An aspartate sits in a loop at the heart of this binding site, offering hydrogen bonds among hydrophobic neighbors. It belongs to a bacterial DUF2442 domain-containing protein, the target of a 70-residue minibinder.

The target sequence is: MESVIQVLPKDNYKLELWFDTGEHRLFDMSPYLNKGVFIKLKDRALFDQAYVGLGTVCWPGELDVAPETLYDRSTALG

The binder starts as: SEERRIEYYVELGAEELRKRGVKVSDEVREIIREAAERVLAEEDDGEFYPVQRILRKVVEIVLRVLGLPQ

This is the structural model for those sequences.
């Protein structure tokens, strides 16, 4: 399971991700912002509080995305 | 894959139990695996978010099976 070791929130609800594989990837969170609890992340102040936990990306309020989703649906940067 | 997801929760569950002072033997690891399999089968509604929710449910089941109050 590819694990996130660093996250940087970006404009347009994108996340820059660094994985323990050495990979640098970009994940677009915008398709998920109308789904249940993720609606809260439309608030930029909350979105910008993304942090690494459990080998994945978390936000305050028990919000997280499975690491498999982040890896499989992100695109390579570089 | 489902196998990768189960192993992910087995490792997270083992770590959480160790933080609570529980010795994680091979028998305990198998209990965690069975709990993870059950919780993941029940959370099949297409929602993405609940790593922390799933982990909480897995740990709750394991502590109950072990008779632990933590």
């Amino acid at each position: 399971m590819e694990s996130v070791i660093q996250v940087l929130p970006k404009d347009n609800y994108k996340l820059e991700l660094w994985f323990d594989t050495g990979e640098h990837r970009l994940f677009d969170m915008s398709p998920y912002l109308n789904k249940g609890v993720f609606i809260k992340l439309k608030d930029r102040a909350l979105f910008d509080q993304a942090y690494v936990g459990l080998g994945t990306v978390c936000w305050p309020g028990e919000l997280d995305v499975a690491p498999e989703t982040l890896y499989d649906r992100s695109t390579a940067l570089g | 894959s489902e196998e990768r997801r189960i192993e992910y929760y087995v490792e997270l569950g083992a770590e959480e139990l160790r933080k609570r002072g529980v010795k994680v033997s091979d028998e305990v690891r198998e209990i965690i695996r069975e709990a993870a399999e059950r919780v993941l089968a029940e959370e099949d509604d297409g929602e993405f978010y609940p790593v922390q929710r799933i982990l909480r449910k897995v740990v709750e089941i394991v502590l109950r099976v072990l008779g632990l109050p933590q």

That aspartate is the target's Asp64, and the binder meets it with Val51 and Gln52 of helix 3. Each round mutates the baseline, the best binder so far. All structures and outcomes here are computed, with verdicts resting on predicted interface scores and not on measured affinities.

What does phenylalanine in place of Leu55 do? This helix 3 leucine only grazes the target's Leu54. The mutant is superior by the score and becomes the baseline. Phe55 rests against Leu54, probably because its broad ring spans a gap that leucine leaves open.

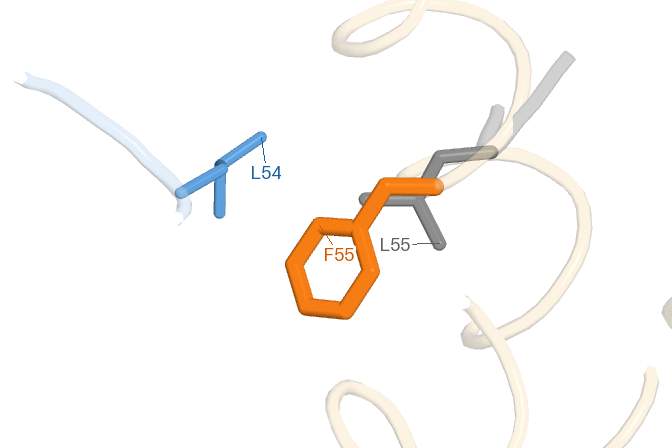
Phenylalanine (orange) in place of Leu55 (gray), with the target's Leu54 (blue). Only one of the repeated predictions is pictured each time, with dashes for its possible hydrogen bonds; only those that persist from model to model count as bonds in the text.

How about phenylalanine in place of Tyr49? This loop tyrosine lightly brushes the target's Asp64 and Ala66. The calculation disfavors the mutation, so tyrosine stays. Phe49 makes the same faint contacts, leaving the cost of removing the hydroxyl unexplained.

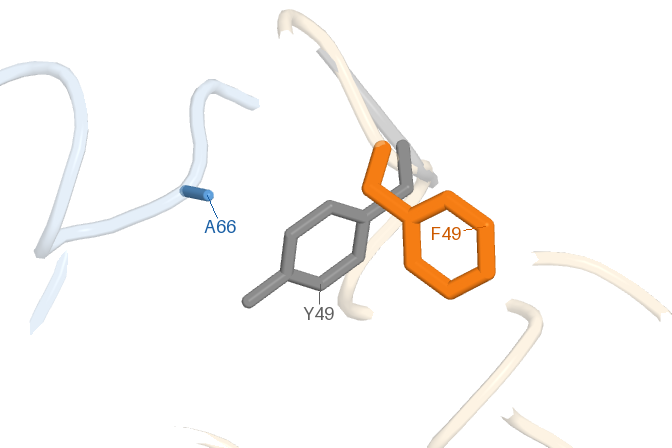
Phenylalanine in place of Tyr49, near the target's Ala66.

What happens with glycine in place of Pro50? The proline, in the same loop, hardly reaches the target's Asp64. Glycine is favored by the calculation and carried forward. Its backbone hydrogen-bonds to Asp64, plausibly through the amide hydrogen that proline lacks. The binder's Phe48 also gains a backbone hydrogen bond with the target's Ala66, and Val51 meets the target's Thr56, although Glu47 loses its salt bridge to the target's Arg73.

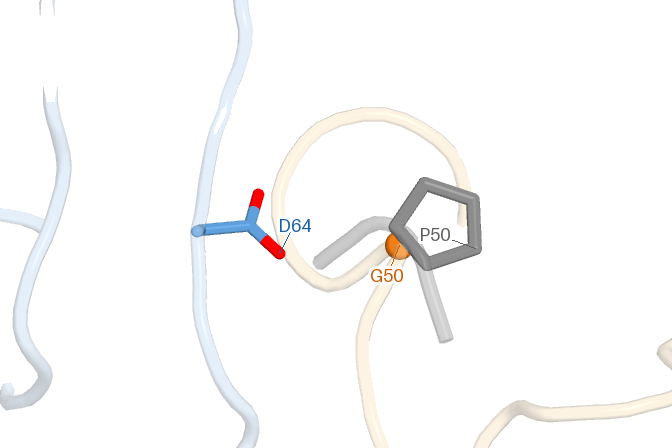
Glycine in place of Pro50, with the target's Asp64.

Does alanine in place of Arg4 matter? From helix 1, the arginine lies against the target's Met1 and forms salt bridges with its Glu2, Glu68 and Asp72. The designs are comparable by the score, and the baseline stands. Ala4 merely skims Met1, suggesting that those bridges add little overall, as is common for charges exposed to water.

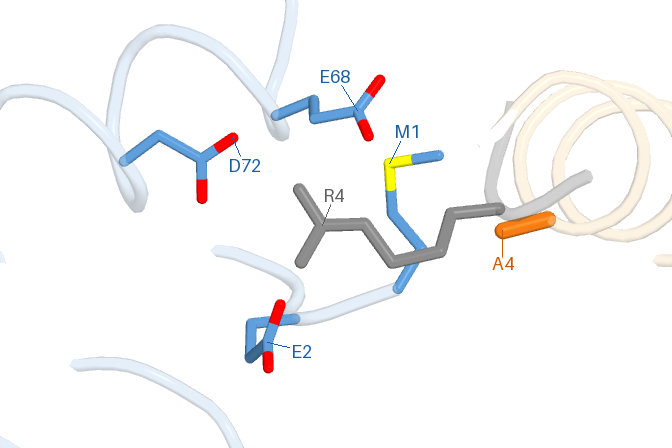
Alanine in place of Arg4, with the target's Met1, Glu2, Glu68 and Asp72.

What about tyrosine in place of Leu12? This helix 1 leucine leans on the target's Leu54. The score is essentially unchanged, so leucine remains. Tyr12 keeps that contact, reaches the target's Gly55 and hydrogen-bonds to its Ser3. The binder's Ser1 and Arg4 let go of the target's Glu68, however, so gains and losses may cancel.

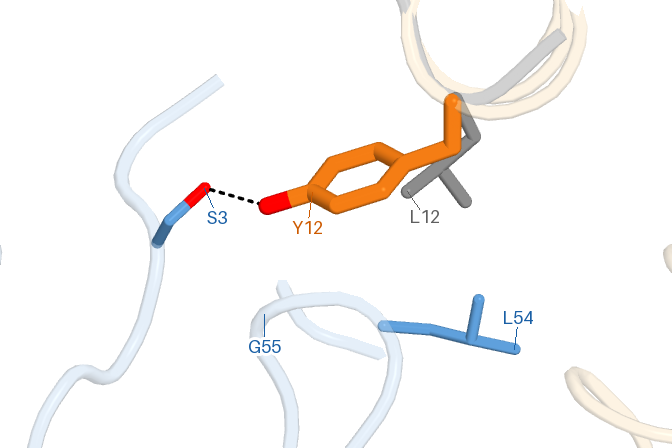
Tyrosine in place of Leu12, with the target's Ser3, Leu54 and Gly55.

How does tryptophan in place of Arg4 fare? Again, the arginine touches the target's Met1 and nearby acidic residues. This design is inferior by the score and is dropped. Trp4 covers the target's Met1, Pro67 and Glu68, hydrogen-bonding to the last, but the binder loses contacts with the target's Thr69 and Thr56. Since alanine is tolerated, bulk is a likelier cause than lost charge.

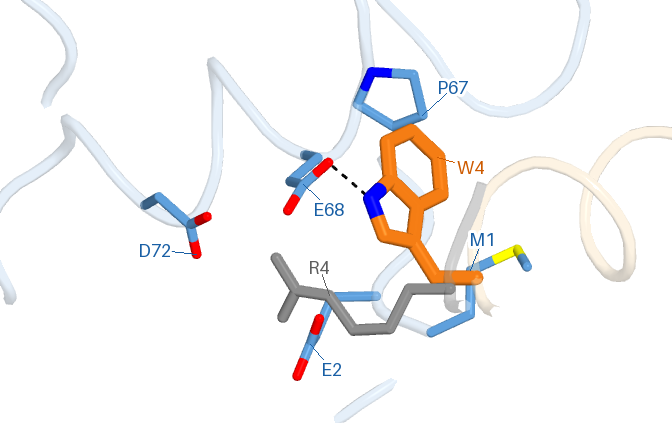
Tryptophan in place of Arg4, with the target's Met1, Glu2, Pro67, Glu68 and Asp72.

What comes of leucine in place of Phe48? This loop ring nestles against the target's Tyr32, Phe38, Thr69 and Arg73. The calculation has no clear preference, and Phe48 stays. Leu48 trades Arg73 for the target's Lys35 and retains the backbone bond to its Ala66, so another hydrophobic side chain apparently serves.

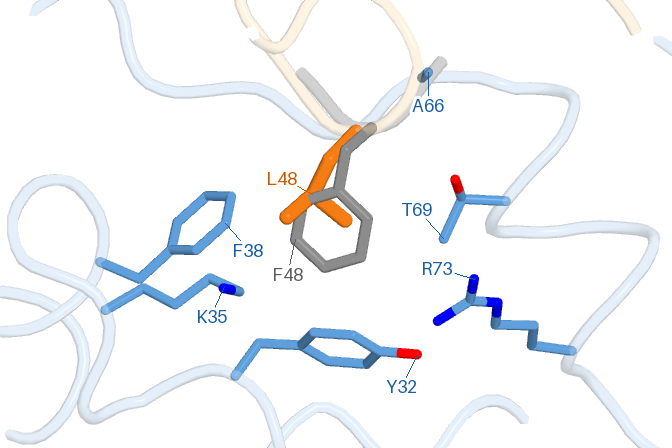
Leucine in place of Phe48, with the target's Tyr32, Lys35, Phe38, Ala66, Thr69 and Arg73.

And lysine in place of Glu42, together with glutamate in place of Phe48? Glu42, in helix 2, has no lasting contact with the target, while Phe48 occupies the aromatic patch just described. The pair is disfavored by the calculation and discarded. Neither new residue holds on to the target, and the backbone bond to its Ala66 disappears. A charge probably suits this patch poorly, though the round does not separate the mutations.

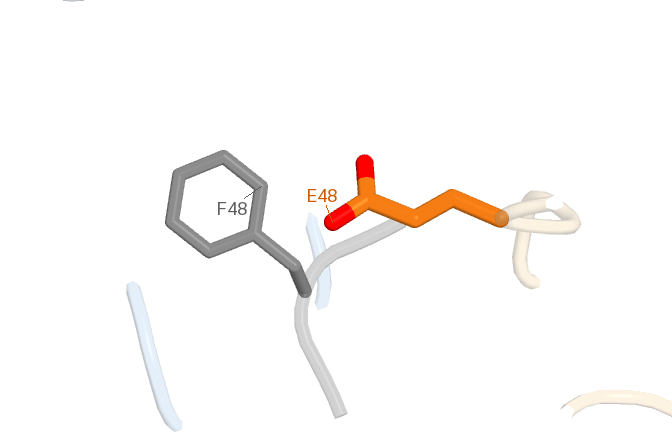
Glutamate in place of Phe48, with the old binder overlaid on the new pose and no target residue near enough to draw.

What follows from tyrosine in place of Arg5 and valine in place of Gly46? Arg5, in helix 1, forms a salt bridge with the target's Glu68, and the loop glycine grazes its Ala66. Superior by the score, the pair becomes the baseline. Tyr5 hydrogen-bonds to Glu68 and lies against the target's Met1, while Val46 still only brushes Ala66. This round alone cannot assign the credit.

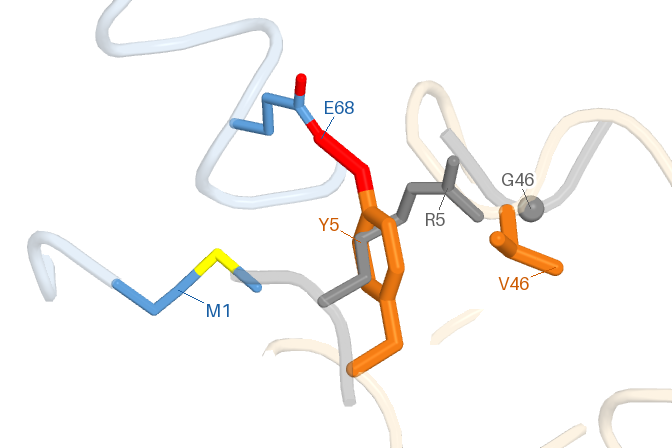
Tyrosine in place of Arg5 and valine in place of Gly46, with the target's Met1 and Glu68.

What does glutamate in place of Gly50 bring? The glycine backbone hydrogen-bonds to the target's Asp64. The calculation strongly disfavors this mutation, and glycine stays. The bond survives, but the binder's Val51 loses the target's Thr56. A side chain may crowd the loop or restrict its shape, perhaps with added repulsion from Asp64.

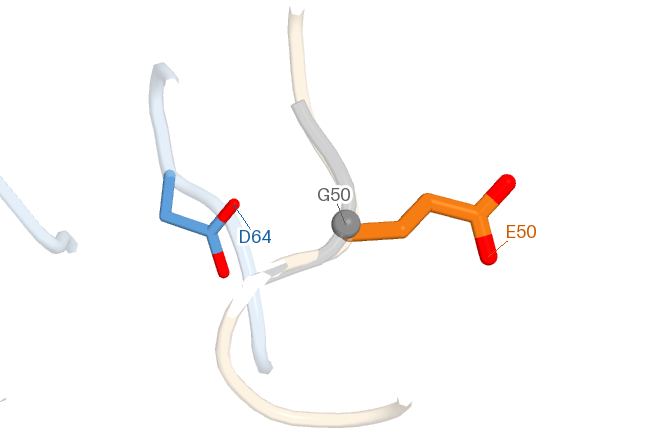
Glutamate in place of Gly50, with the target's Asp64.

What about arginine in place of Tyr5, restoring the original residue? The tyrosine contacts the target's Met1 and Glu68. Arginine is favored by the calculation and joins the baseline. Its salt bridge returns, and the binder's Glu47 now also leans on Glu68. Only Val46 distinguishes this design from the baseline before the Tyr5 and Val46 pair, so valine earns the credit for that earlier gain. Its faint contact does not explain why.

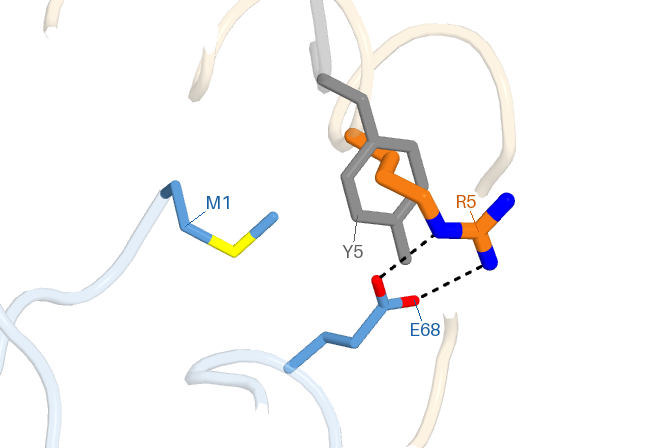
Arginine in place of Tyr5, with the target's Met1 and Glu68.

How do leucine in place of Tyr49 and histidine in place of Phe55 fare together? Tyr49 by now lies across the target's Lys35, Val37 and Phe38, and Phe55 covers its Leu54. The result is about level by the score, so neither is kept. Leu49 holds only Phe38, while His55 still meets Leu54, hinting that another flat ring can do that job.

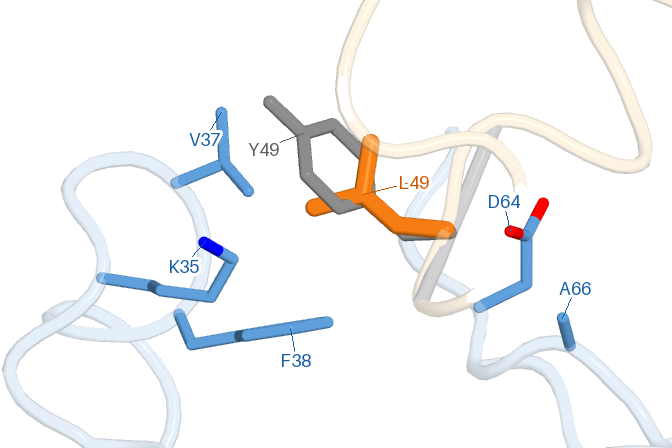
Leucine in place of Tyr49, with the target's Lys35, Val37, Phe38, Asp64 and Ala66.

What happens with proline in place of Glu47 and asparagine in place of Tyr49? The loop glutamate touches the target's Glu68 and bonds through its backbone to Thr69, while the tyrosine covers the target's Lys35, Val37 and Phe38. This pair is far inferior by the score and is set aside. New hydrogen bonds reach the target's backbone at Ala66 and Asp64, but packing against its Lys35, Thr56, Glu62 and Glu68 is lost. Either mutation might distort the loop's fit.

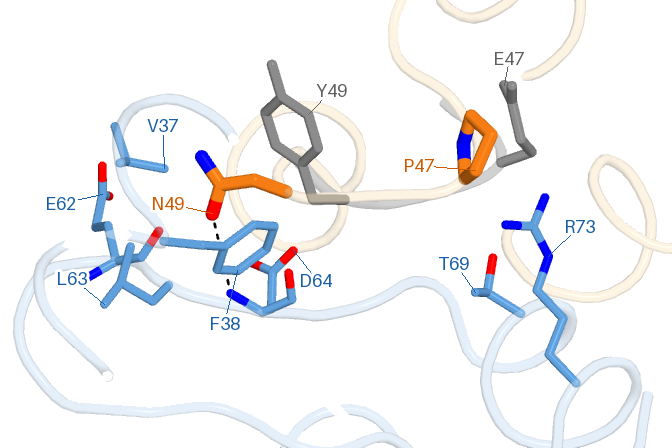
Proline in place of Glu47 and asparagine in place of Tyr49, with target residues including Val37, Phe38, Asp64 and Thr69.

What is the effect of phenylalanine in place of Val51? The valine sits among the target's Leu54, Thr56, Asp64 and Ala66. The mutation is heavily disfavored by the calculation, so valine remains. Phe51 keeps the backbone bond to Asp64 and reaches the target's Pro67, but no longer packs against Asp64 or Ala66. The binder's Tyr8 also loses its hydrogen bond to Leu54. The ring seems too large for the space.

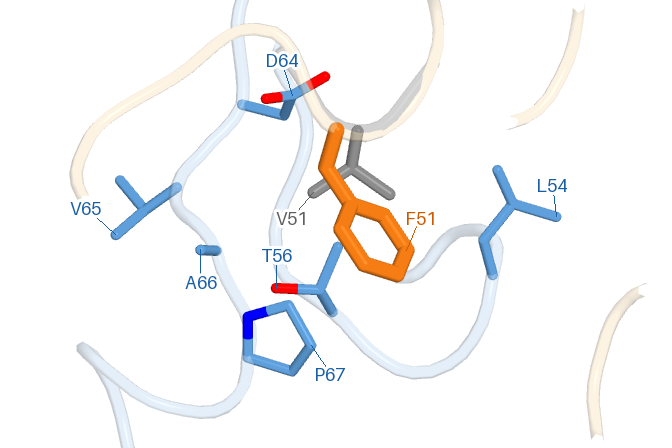
Phenylalanine in place of Val51, with target residues including Leu54, Thr56, Asp64 and Pro67.

And alanine in place of Val51, amid those same neighbors? It is inferior by the score, and the baseline holds. Ala51 preserves the backbone bond to the target's Asp64 but none of valine's packing, presumably because a methyl group cannot fill the hollow.

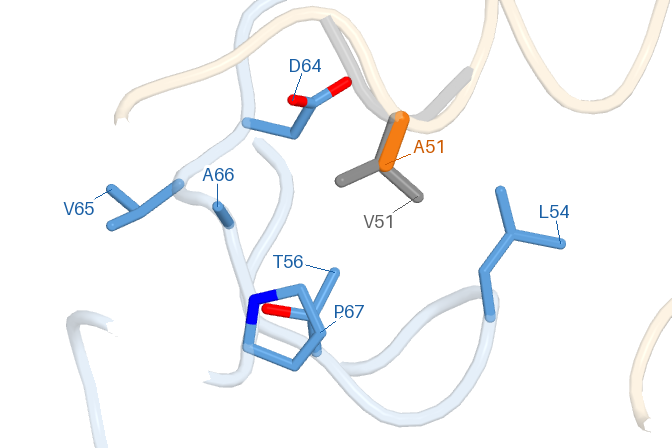
Alanine in place of Val51, with target residues including Leu54, Thr56, Asp64 and Ala66.

How does leucine in place of Arg5 compare? The arginine pairs with the target's Glu68. The calculation disfavors leucine, which is dropped. Leu5 scarcely reaches the target's Met1, and although the binder's Ser1 and Arg4 pick up Glu68, position 5 appears better served by a polar partner for that acid.

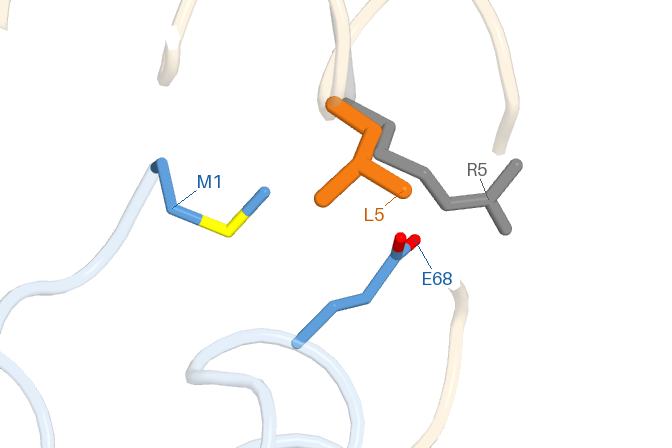
Leucine in place of Arg5, with the target's Met1 and Glu68.

What about valine in place of Phe55, whose ring rests on the target's Leu54? Valine proves inferior by the score, so phenylalanine stays. Val55 still touches Leu54, but it probably buries less surface, and its branched shape is less suited to a helix.

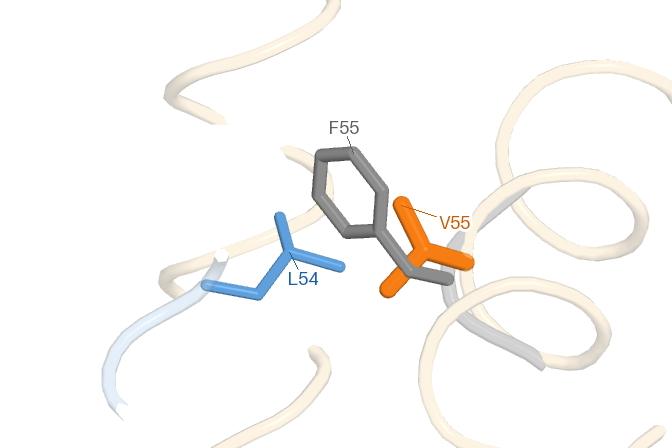
Valine in place of Phe55, with the target's Leu54.

What does tyrosine in place of Gly50 do? Glycine's contact is its backbone bond to the target's Asp64. The mutant is far inferior by the score and is not kept. As with glutamate, the bond persists while the binder's Val51 parts from the target's Thr56. Tyrosine is uncharged, so the shared problem is likely crowding or backbone shape.

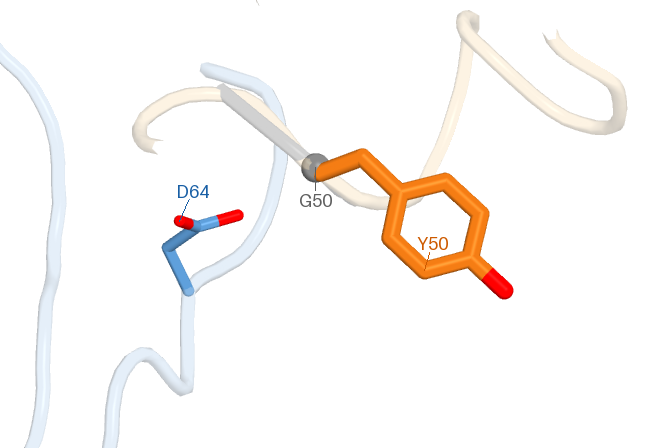
Tyrosine in place of Gly50, with the target's Asp64.

What comes of tryptophan in place of Glu47 with isoleucine in place of Val51? Glu47 contacts the target's Glu68 and Thr69, and Val51 fills the hollow beside its Thr56. The calculation strongly disfavors the pair, leaving the baseline intact. Trp47 loses the bond to Thr69, Ile51 loses Thr56, and the binder's Arg5 gives up its salt bridge. Extra bulk at either position could be responsible.

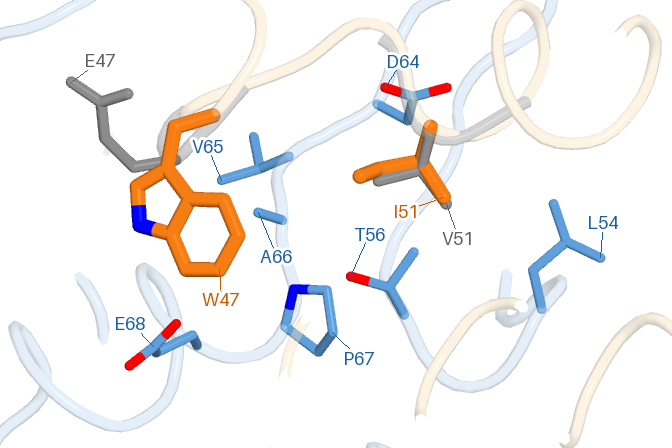
Tryptophan in place of Glu47 and isoleucine in place of Val51, with target residues including Leu54, Thr56, Asp64 and Glu68.

The best design overall carries valine in place of Gly46, glycine in place of Pro50 and phenylalanine in place of Leu55. It is far superior to the start by the score, and its interface is predicted with confidence.

Its sequence is: SEERRIEYYVELGAEELRKRGVKVSDEVREIIREAAERVLAEEDDVEFYGVQRIFRKVVEIVLRVLGLPQ

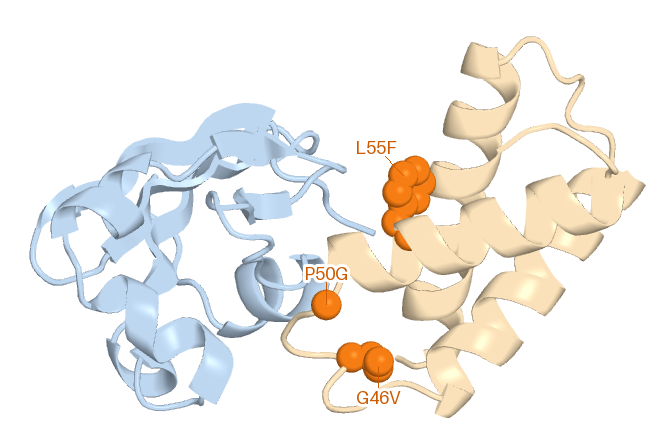
The final complex, with the target pale blue, the binder pale orange and side chains that differ from the start as orange spheres.

Against this target, the predictions favor a binder whose loop and adjoining helix lay their backbone along the target's Asp64, Ala66 and Thr69. That fit works best with glycine at binder position 50 and valine at 51. Beside them, the calculation prefers a flat ring at 55 against the target's Leu54, a hydrophobic residue at 48 by its Tyr32, and tyrosine over phenylalanine at 49. Arginine at 5 suits the target's Glu68, and valine at 46 helps for unclear reasons. The binder's Tyr8, Gln52 and Arg56 also carry the modelled interface, though no round tests them.

The predictions argue against proline or bulky side chains at binder position 50, a much larger or smaller residue at 51, tryptophan at 4, leucine at 5, valine at 55 and, less certainly, a negative charge at 48. Above all, they favor keeping the close fit around the target's Asp64.